# Design review: a nanobody against a Bacillaceae NUDIX hydrolase

Target sequence: MYLYGPLAGSFTVMEKESKFLLCYNTYRKQWELPAGKREENETPRECAVRELYEETGQRPAELDFLGLMKLEKSDGEIKYNPVYYGQLAKLLPFSENEETDQIMLWDLSADIGTMDKIDRKLLQVVAGNL

Starting nanobody: QVQLQESGGGLVQAGGSLRLSCTASGRTFGTYRSGWFRQAPGKDREFVAAIFWSGGSTDNAGSVKGRFTISRDNAKNTVYLQMNSLKPEDTAVYYCAARVFNAGDPLSPHIYWGQGTQVTVSS

This is the structural model for those sequences.
Amino acid sequence: MYLYGPLAGSFTVMEKESKFLLCYNTYRKQWELPAGKREENETPRECAVRELYEETGQRPAELDFLGLMKLEKSDGEIKYNPVYYGQLAKLLPFSENEETDQIMLWDLSADIGTMDKIDRKLLQVVAGNL
Amino acid sequence: QVQLQESGGGLVQAGGSLRLSCTASGRTFGTYRSGWFRQAPGKDREFVAAIFWSGGSTDNAGSVKGRFTISRDNAKNTVYLQMNSLKPEDTAVYYCAARVFNAGDPLSPHIYWGQGTQVTVSS
């Protein structure tokens, strides 16, 4: 895909009518963007599609690549997370699973409690003004 | 580097129409939000309209909703602003802008600006 270092898991930013899809992680007890690690022989885009479906039940018609999110872990290791963007025409039925027990469309203003800090920052950038 | 070139500005009578164009050149792969701002004399620059590159989602300022339409032609790397029912208060320099996710870090996108094109709406 790109010439950057090792690729980590893929993220999706899904938008419907100016609201953004989040999933509630039952282990971390916080709202997050749909995301997960790549499986063997899986492209970053295939990973994004699979994780989105597994965590939220949503199937995008089209995903656009936004870039590689550079994250530094606590031990100094640099990872690059592919980030995709798409729009949902309709919200498909959701079935909870072990990792995710809720989904929502968030307008970036309502008080939703705890959300992953990096995911919040990414949404603010994607949704923000020029 | 991304370079933006506006065109289509000019003098028009109230009630008239203009179409502004903004053509992007350079490394534009991954540009995902483009739009228009305007600045009237003595006023702060204000948002007019924006569009996502591939999804076509648009956002318009309330003051131009229903009158201005933003669109894009991906084959030409061009974003358009169709301005209808123009009013004297639409008189301003119109700037094209792009927030570029150029395969780099989406947490730190670059914002590029055109040089601006004058729109003057006479009474």

The site on the hydrolase spans strand residues Asp64 to Lys70, Val83 and Tyr85, a helix carrying Leu122, Val125 and Val126, and the tail from Gly128 to Leu130. The nanobody's CDR3 lies across the strands and helix, its Arg33, Phe37 and Arg99 meet the tail, and its CDR2 reaches target Asp64 and Tyr85. Numbering is sequential along each chain, with no antibody scheme. All structures and binding outcomes here are predictions, untested by experiment.

Each round alters the best design so far, called the reference.

## The target's tail and the Leu66 patch

Round 1 changes arginine 33 to aspartate and serine 54 to asparagine, and is predicted to weaken binding. In the reference, binder Arg33 hydrogen-bonds to the backbone of target Gly128 and rests against Leu130, while binder Ser54 bonds to target Asp64. Aspartate cannot replace arginine as a donor, which may matter, but the variant has no reliable pose and the changes are not separated.

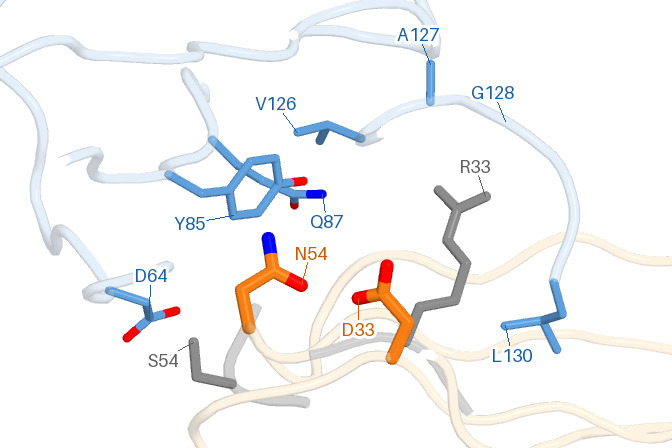
Serine 54 to asparagine and arginine 33 to aspartate, overlaid on the earlier pose, with old side chains gray, new ones orange and target residues, including Asp64 and Gly128, blue. Dashes in these pictures mark polar contacts in a single prediction; the text goes by what most predictions agree on, which may be fewer bonds.

Round 2 combines tyrosine 32 to isoleucine, serine 57 to lysine, arginine 99 to serine and phenylalanine 101 to histidine; the calculation disfavors the set. Binder Tyr32 and Phe101 originally cover target Leu66, and binder Ser57 grazes target Gln87. Binder Arg99 hydrogen-bonds to the target backbone at Val125, Val126, Gly128 and Asn129. The variant cannot be placed with confidence. Serine is probably too short for arginine's bonds, though any of the changes could contribute.

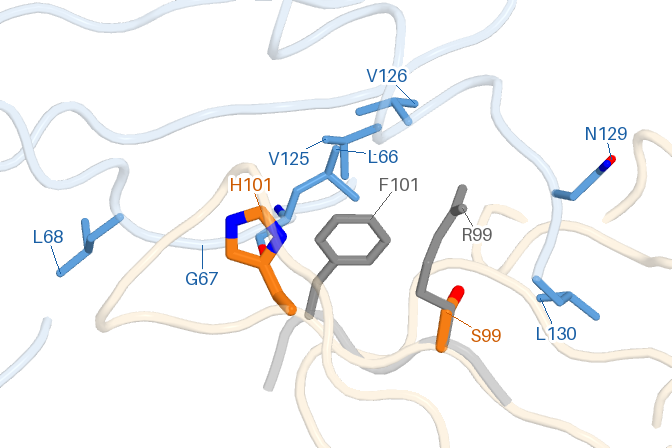
Arginine 99 to serine and phenylalanine 101 to histidine, overlaid on the earlier pose near target Leu66, Val125 and Asn129.

Round 3 changes arginine 33 to lysine, which is predicted to impair binding. Arginine's contacts with target Gly128 and Leu130 give way to an uncertain pose. Since lysine keeps the charge, this reference may depend on arginine's reach or its flat guanidinium group.

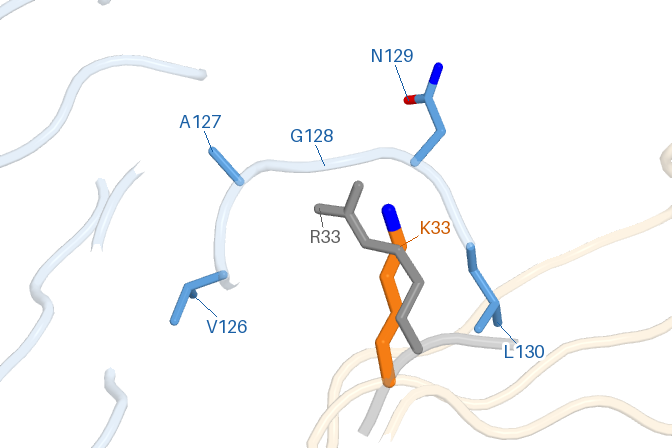
Arginine 33 to lysine beside target Gly128, Asn129 and Leu130.

In round 4, phenylalanine 101 to leucine is predicted to be harmful. The ring lies against target Leu66, and no dependable pose emerges without it. Both side chains are hydrophobic, so the ring's size or shape probably counts.

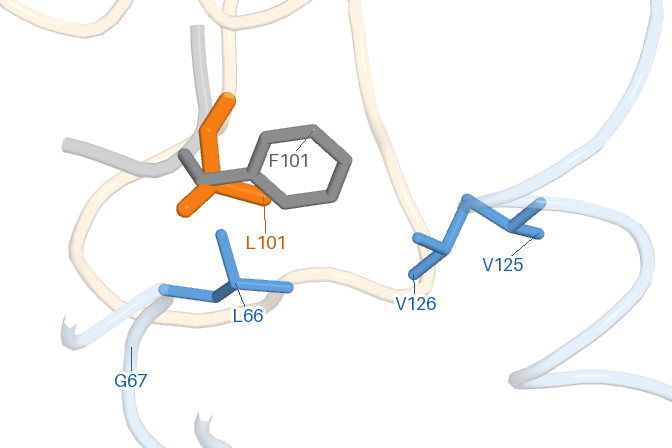
Phenylalanine 101 to leucine near target Leu66, Val125 and Val126.

## CDR3 along the target's strands

Round 5 takes tyrosine 32 to tryptophan and alanine 103 to tryptophan, and is predicted to diminish binding. The original residues contact target Leu66 and Tyr2, respectively. The larger rings may crowd the interface, but the variant's placement is too uncertain to tell. The starting design remains the reference.

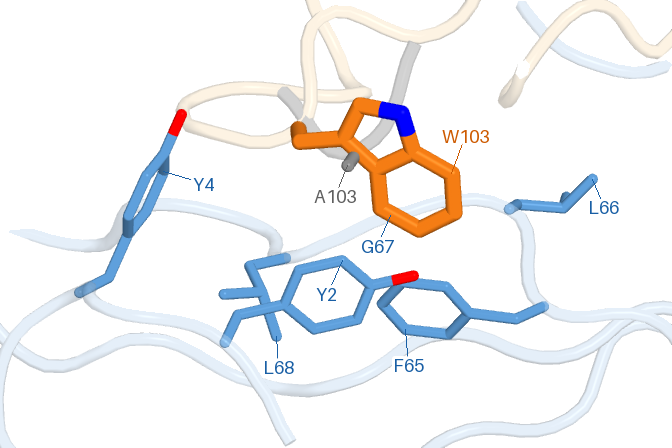
Alanine 103 to tryptophan, overlaid on the earlier pose near target Tyr2, Phe65 and Leu66.

Round 6 changes aspartate 105 to valine and is predicted to strengthen binding greatly. The aspartate only brushes target Leu68, Met69 and Lys70, whereas valine nestles against target Tyr4, Leu68 and Tyr80. A nonpolar side chain plausibly suits this patch better than a carboxylate, which is costly to strip of water.

The pose also shifts. Binder Ala103 now meets target Phe65 and forms a backbone-to-backbone hydrogen bond with target Leu66, which binder Leu107 also contacts. Meanwhile binder Tyr32, Arg33 and Phe52 lose their respective contacts with target Leu66, Gly128 and Tyr85. This design becomes the reference.

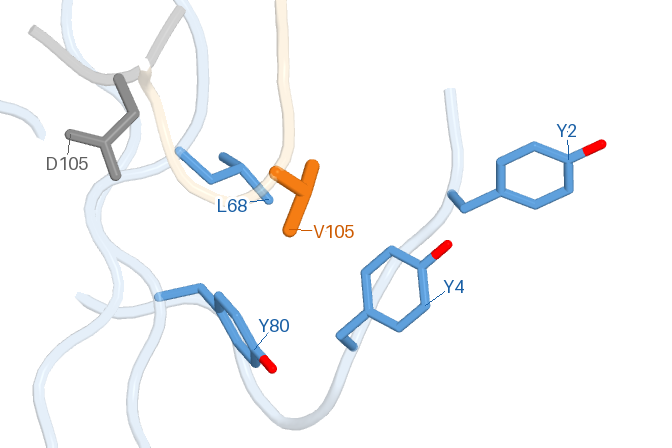
Aspartate 105 to valine near target Tyr4, Leu68 and Tyr80, with the old binder overlaid on the new pose.

## The helix end and the interface rim

Round 7 pairs serine 54 to isoleucine with arginine 99 to glutamine, and is predicted to weaken binding sharply. In the reference, the backbone of binder Ser54 bonds to target Glu15. Binder Arg99 bonds to the target backbone at Val125, Gly128 and Asn129 and leans on Gly128 and Leu130. The variant lacks a trustworthy pose; shorter, neutral glutamine is probably a poor partner for the carbonyls exposed where the helix ends.

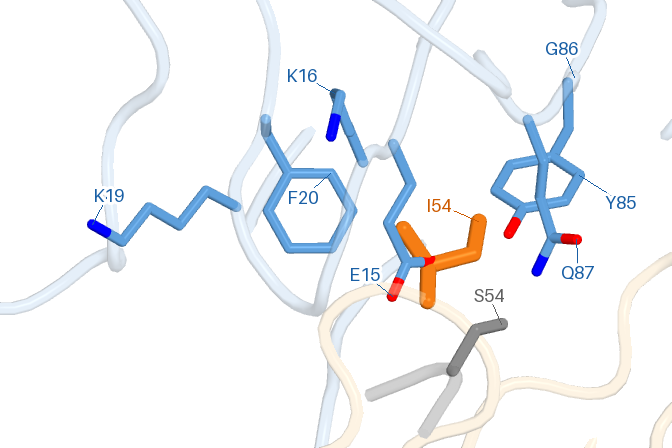
Serine 54 to isoleucine, overlaid on the earlier pose near target Glu15, Tyr85 and Gln87.

Glycine 30 to asparagine, in round 8, is predicted to be harmless but brings no clear gain. Glycine has no stable target contact and asparagine merely skims target Asp64, consistent with so little effect. The change is not kept.

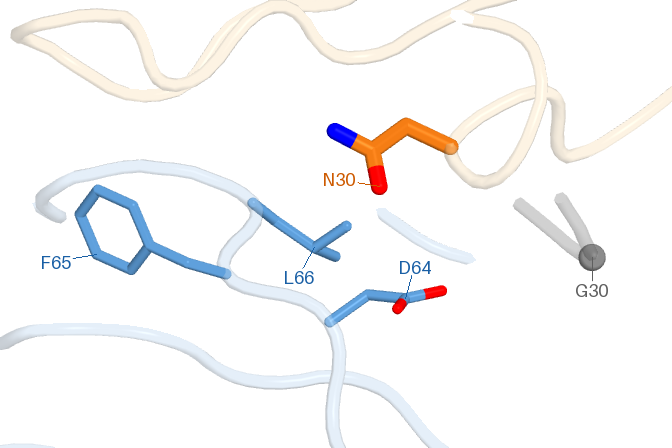
Glycine 30 to asparagine near target Asp64, Phe65 and Leu66, with the old binder overlaid on the new pose.

Round 9 changes threonine 31 to isoleucine, which the calculation disfavors. Threonine sits against target Tyr85, while isoleucine makes only a glancing contact with target Asp64. The lost packing may explain the result.

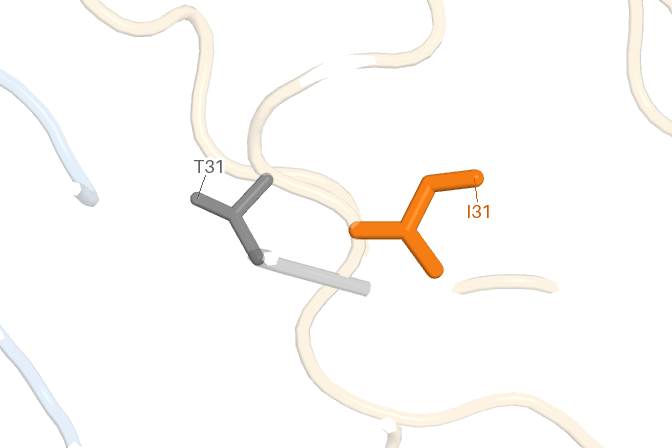
Threonine 31 to isoleucine, with the old binder overlaid on the new pose and no target residue near enough to draw.

In round 10, serine 57 to tyrosine and arginine 99 to tryptophan are together predicted to impair binding severely. Binder Ser57 hardly reaches target Ser18, whereas binder Arg99 grips the helix end and tail. No reliable pose results. Losing arginine is the likelier cause, although the added tyrosine cannot be excluded.

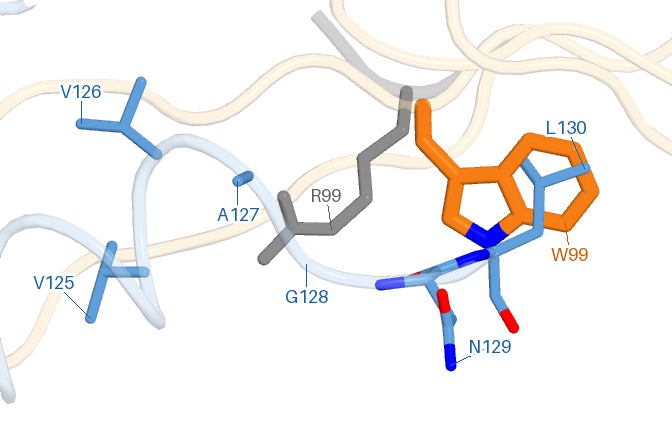
Arginine 99 to tryptophan, overlaid on the earlier pose beside target Val125 through Leu130.

Round 11 changes arginine 99 to tyrosine and alanine 103 to isoleucine, and is predicted to be very harmful. Both arginine's backbone bonds and alanine's fit against target Phe65 and Leu66 are at stake, and the new pose is unresolved. Tyrosine presumably cannot reproduce that bonding, while branched isoleucine may crowd the strand.

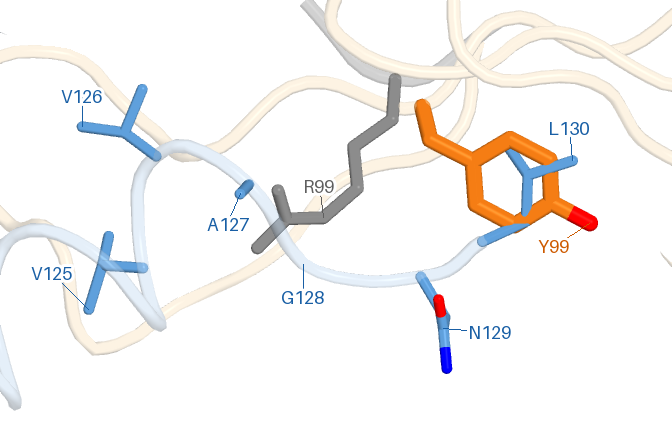
Arginine 99 to tyrosine, overlaid on the earlier pose beside target Val125 through Leu130.

Round 12 joins threonine 31 to isoleucine with proline 106 to glutamate; the calculation strongly disfavors the pair. Binder residue 31 loses target Tyr85 and finds no steady partner. Glutamate lies against target Lys70, which proline only grazes, but binder Ala103 and Gly104 lose their backbone bonds to target Leu66 and Leu68, and binder Val105 leaves Leu68. Proline may hold CDR3 in shape, though it is never changed alone. The round 6 design stays the reference.

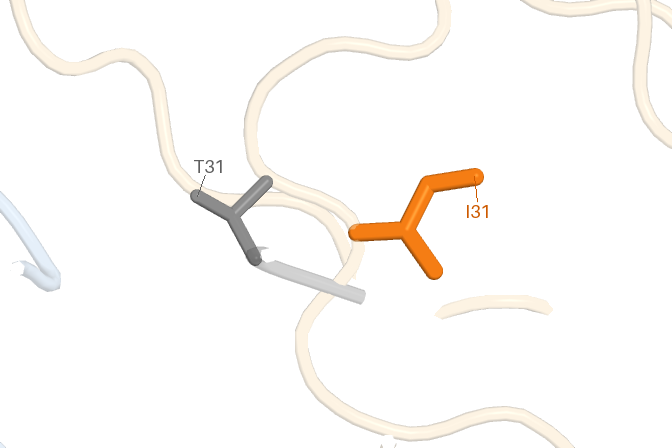
Threonine 31 to isoleucine, with the old binder overlaid on the new pose and no target residue within drawing range.

## Around target Tyr85, Glu15 and Leu68

Round 13 changes tyrosine 32 to methionine and phenylalanine 52 to arginine, and is predicted to improve binding. Tyrosine has no lasting contact in the reference, and phenylalanine just brushes target Asn129. Flexible methionine now settles against the ring of target Tyr85, and arginine forms a salt bridge with target Glu15. Either could supply the gain, and both are carried forward.

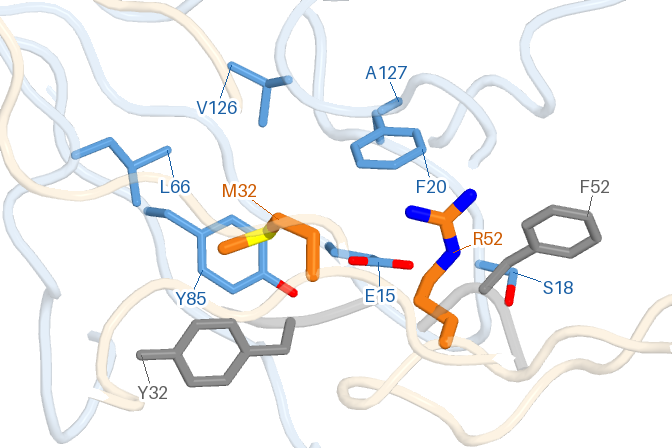
Phenylalanine 52 to arginine and tyrosine 32 to methionine near target Glu15 and Tyr85, with the old binder overlaid on the new pose.

Round 14 combines glycine 30 to valine, arginine 33 to lysine, arginine 52 to proline and isoleucine 111 to valine, and is predicted to boost binding. Where glycine only skims target Leu66, binder Val30 fits against target Asp64, Leu66 and Tyr85. Binder Lys33 retains a hydrogen bond to target Asn129 but gives up arginine's packing on the tail and its Gly128 bond, present again in this reference. Proline forfeits the salt bridge and grazes target Ser18, and binder residue 111 loses its faint contact with target Leu130.

Elsewhere, binder Ser54 leaves target Gln87 and bonds to Glu15 and the Ser18 backbone, binder Ser57 loses its bond to Ser18, and binder Pro109 meets target Val125. The new packing and bonds may outweigh the losses, but no single change can be credited. Lysine 33, disfavored alone in round 3, may be tolerated in this pose or simply offset. The whole set enters the reference.

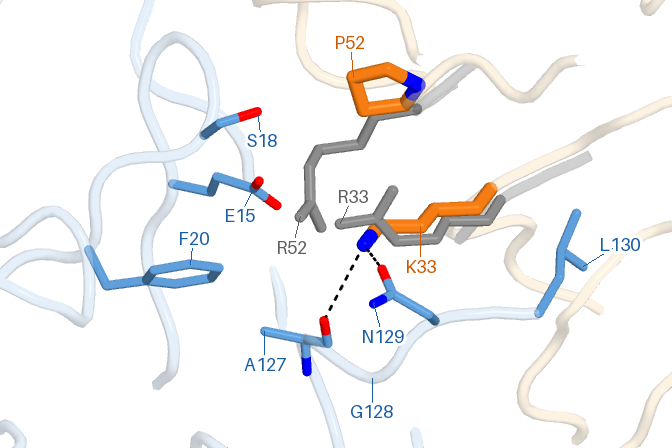
Arginine 33 to lysine and arginine 52 to proline near target Glu15, Ser18 and Asn129.

In round 15, glycine 104 to leucine is predicted to leave binding about the same. Both residues make the same backbone-to-backbone bond with target Leu68, and the added side chain finds no partner. Glycine stays.

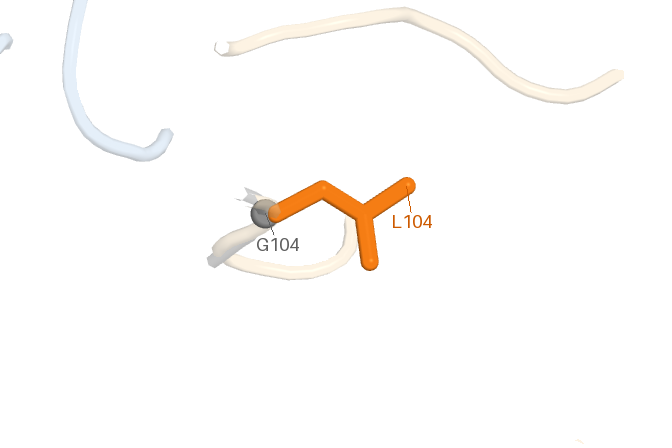
Glycine 104 to leucine, with no target residue close enough to be drawn.

## What the site asks of a binder

The best design is that of round 14, predicted to bind far better than the starting nanobody.

Final sequence: QVQLQESGGGLVQAGGSLRLSCTASGRTFVTMKSGWFRQAPGKDREFVAAIPWSGGSTDNAGSVKGRFTISRDNAKNTVYLQMNSLKPEDTAVYYCAARVFNAGVPLSPHVYWGQGTQVTVSS

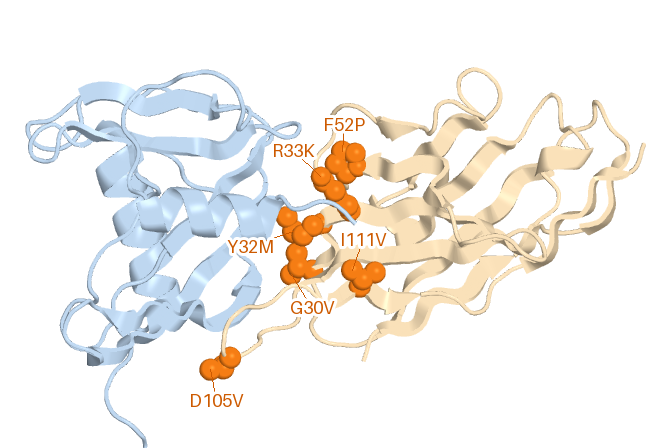
The final complex, with the target pale blue, the binder pale orange and side chains that differ from the start as orange spheres.

The predictions favor a nonpolar CDR3 that pairs with the target's strand, using the backbones of binder Ala103, Gly104 and Leu107 to bond to target Leu66 and Leu68. A small hydrophobic residue at binder position 105, facing target Leu68 and Tyr80, is the only gain traced to a single change. Binder Phe101 and Leu107 bridge strand and helix, while binder Pro109 covers target Val125 and framework Phe37 covers target Leu130.

They also favor arginine at binder position 99, donating hydrogen bonds to the helix end and tail. Every replacement is disfavored, though always alongside other changes. More tentatively, they favor nonpolar side chains at binder positions 30 and 32 against target Tyr85, a donor at 33 for target Asn129, and a small polar residue at 54 for target Glu15 and the adjoining loop.

On the binder, the calculations argue against aspartate at 105, leucine at 101 and isoleucine at 31 and, from combined changes only, against bulk at 103 and glutamate in place of Pro106.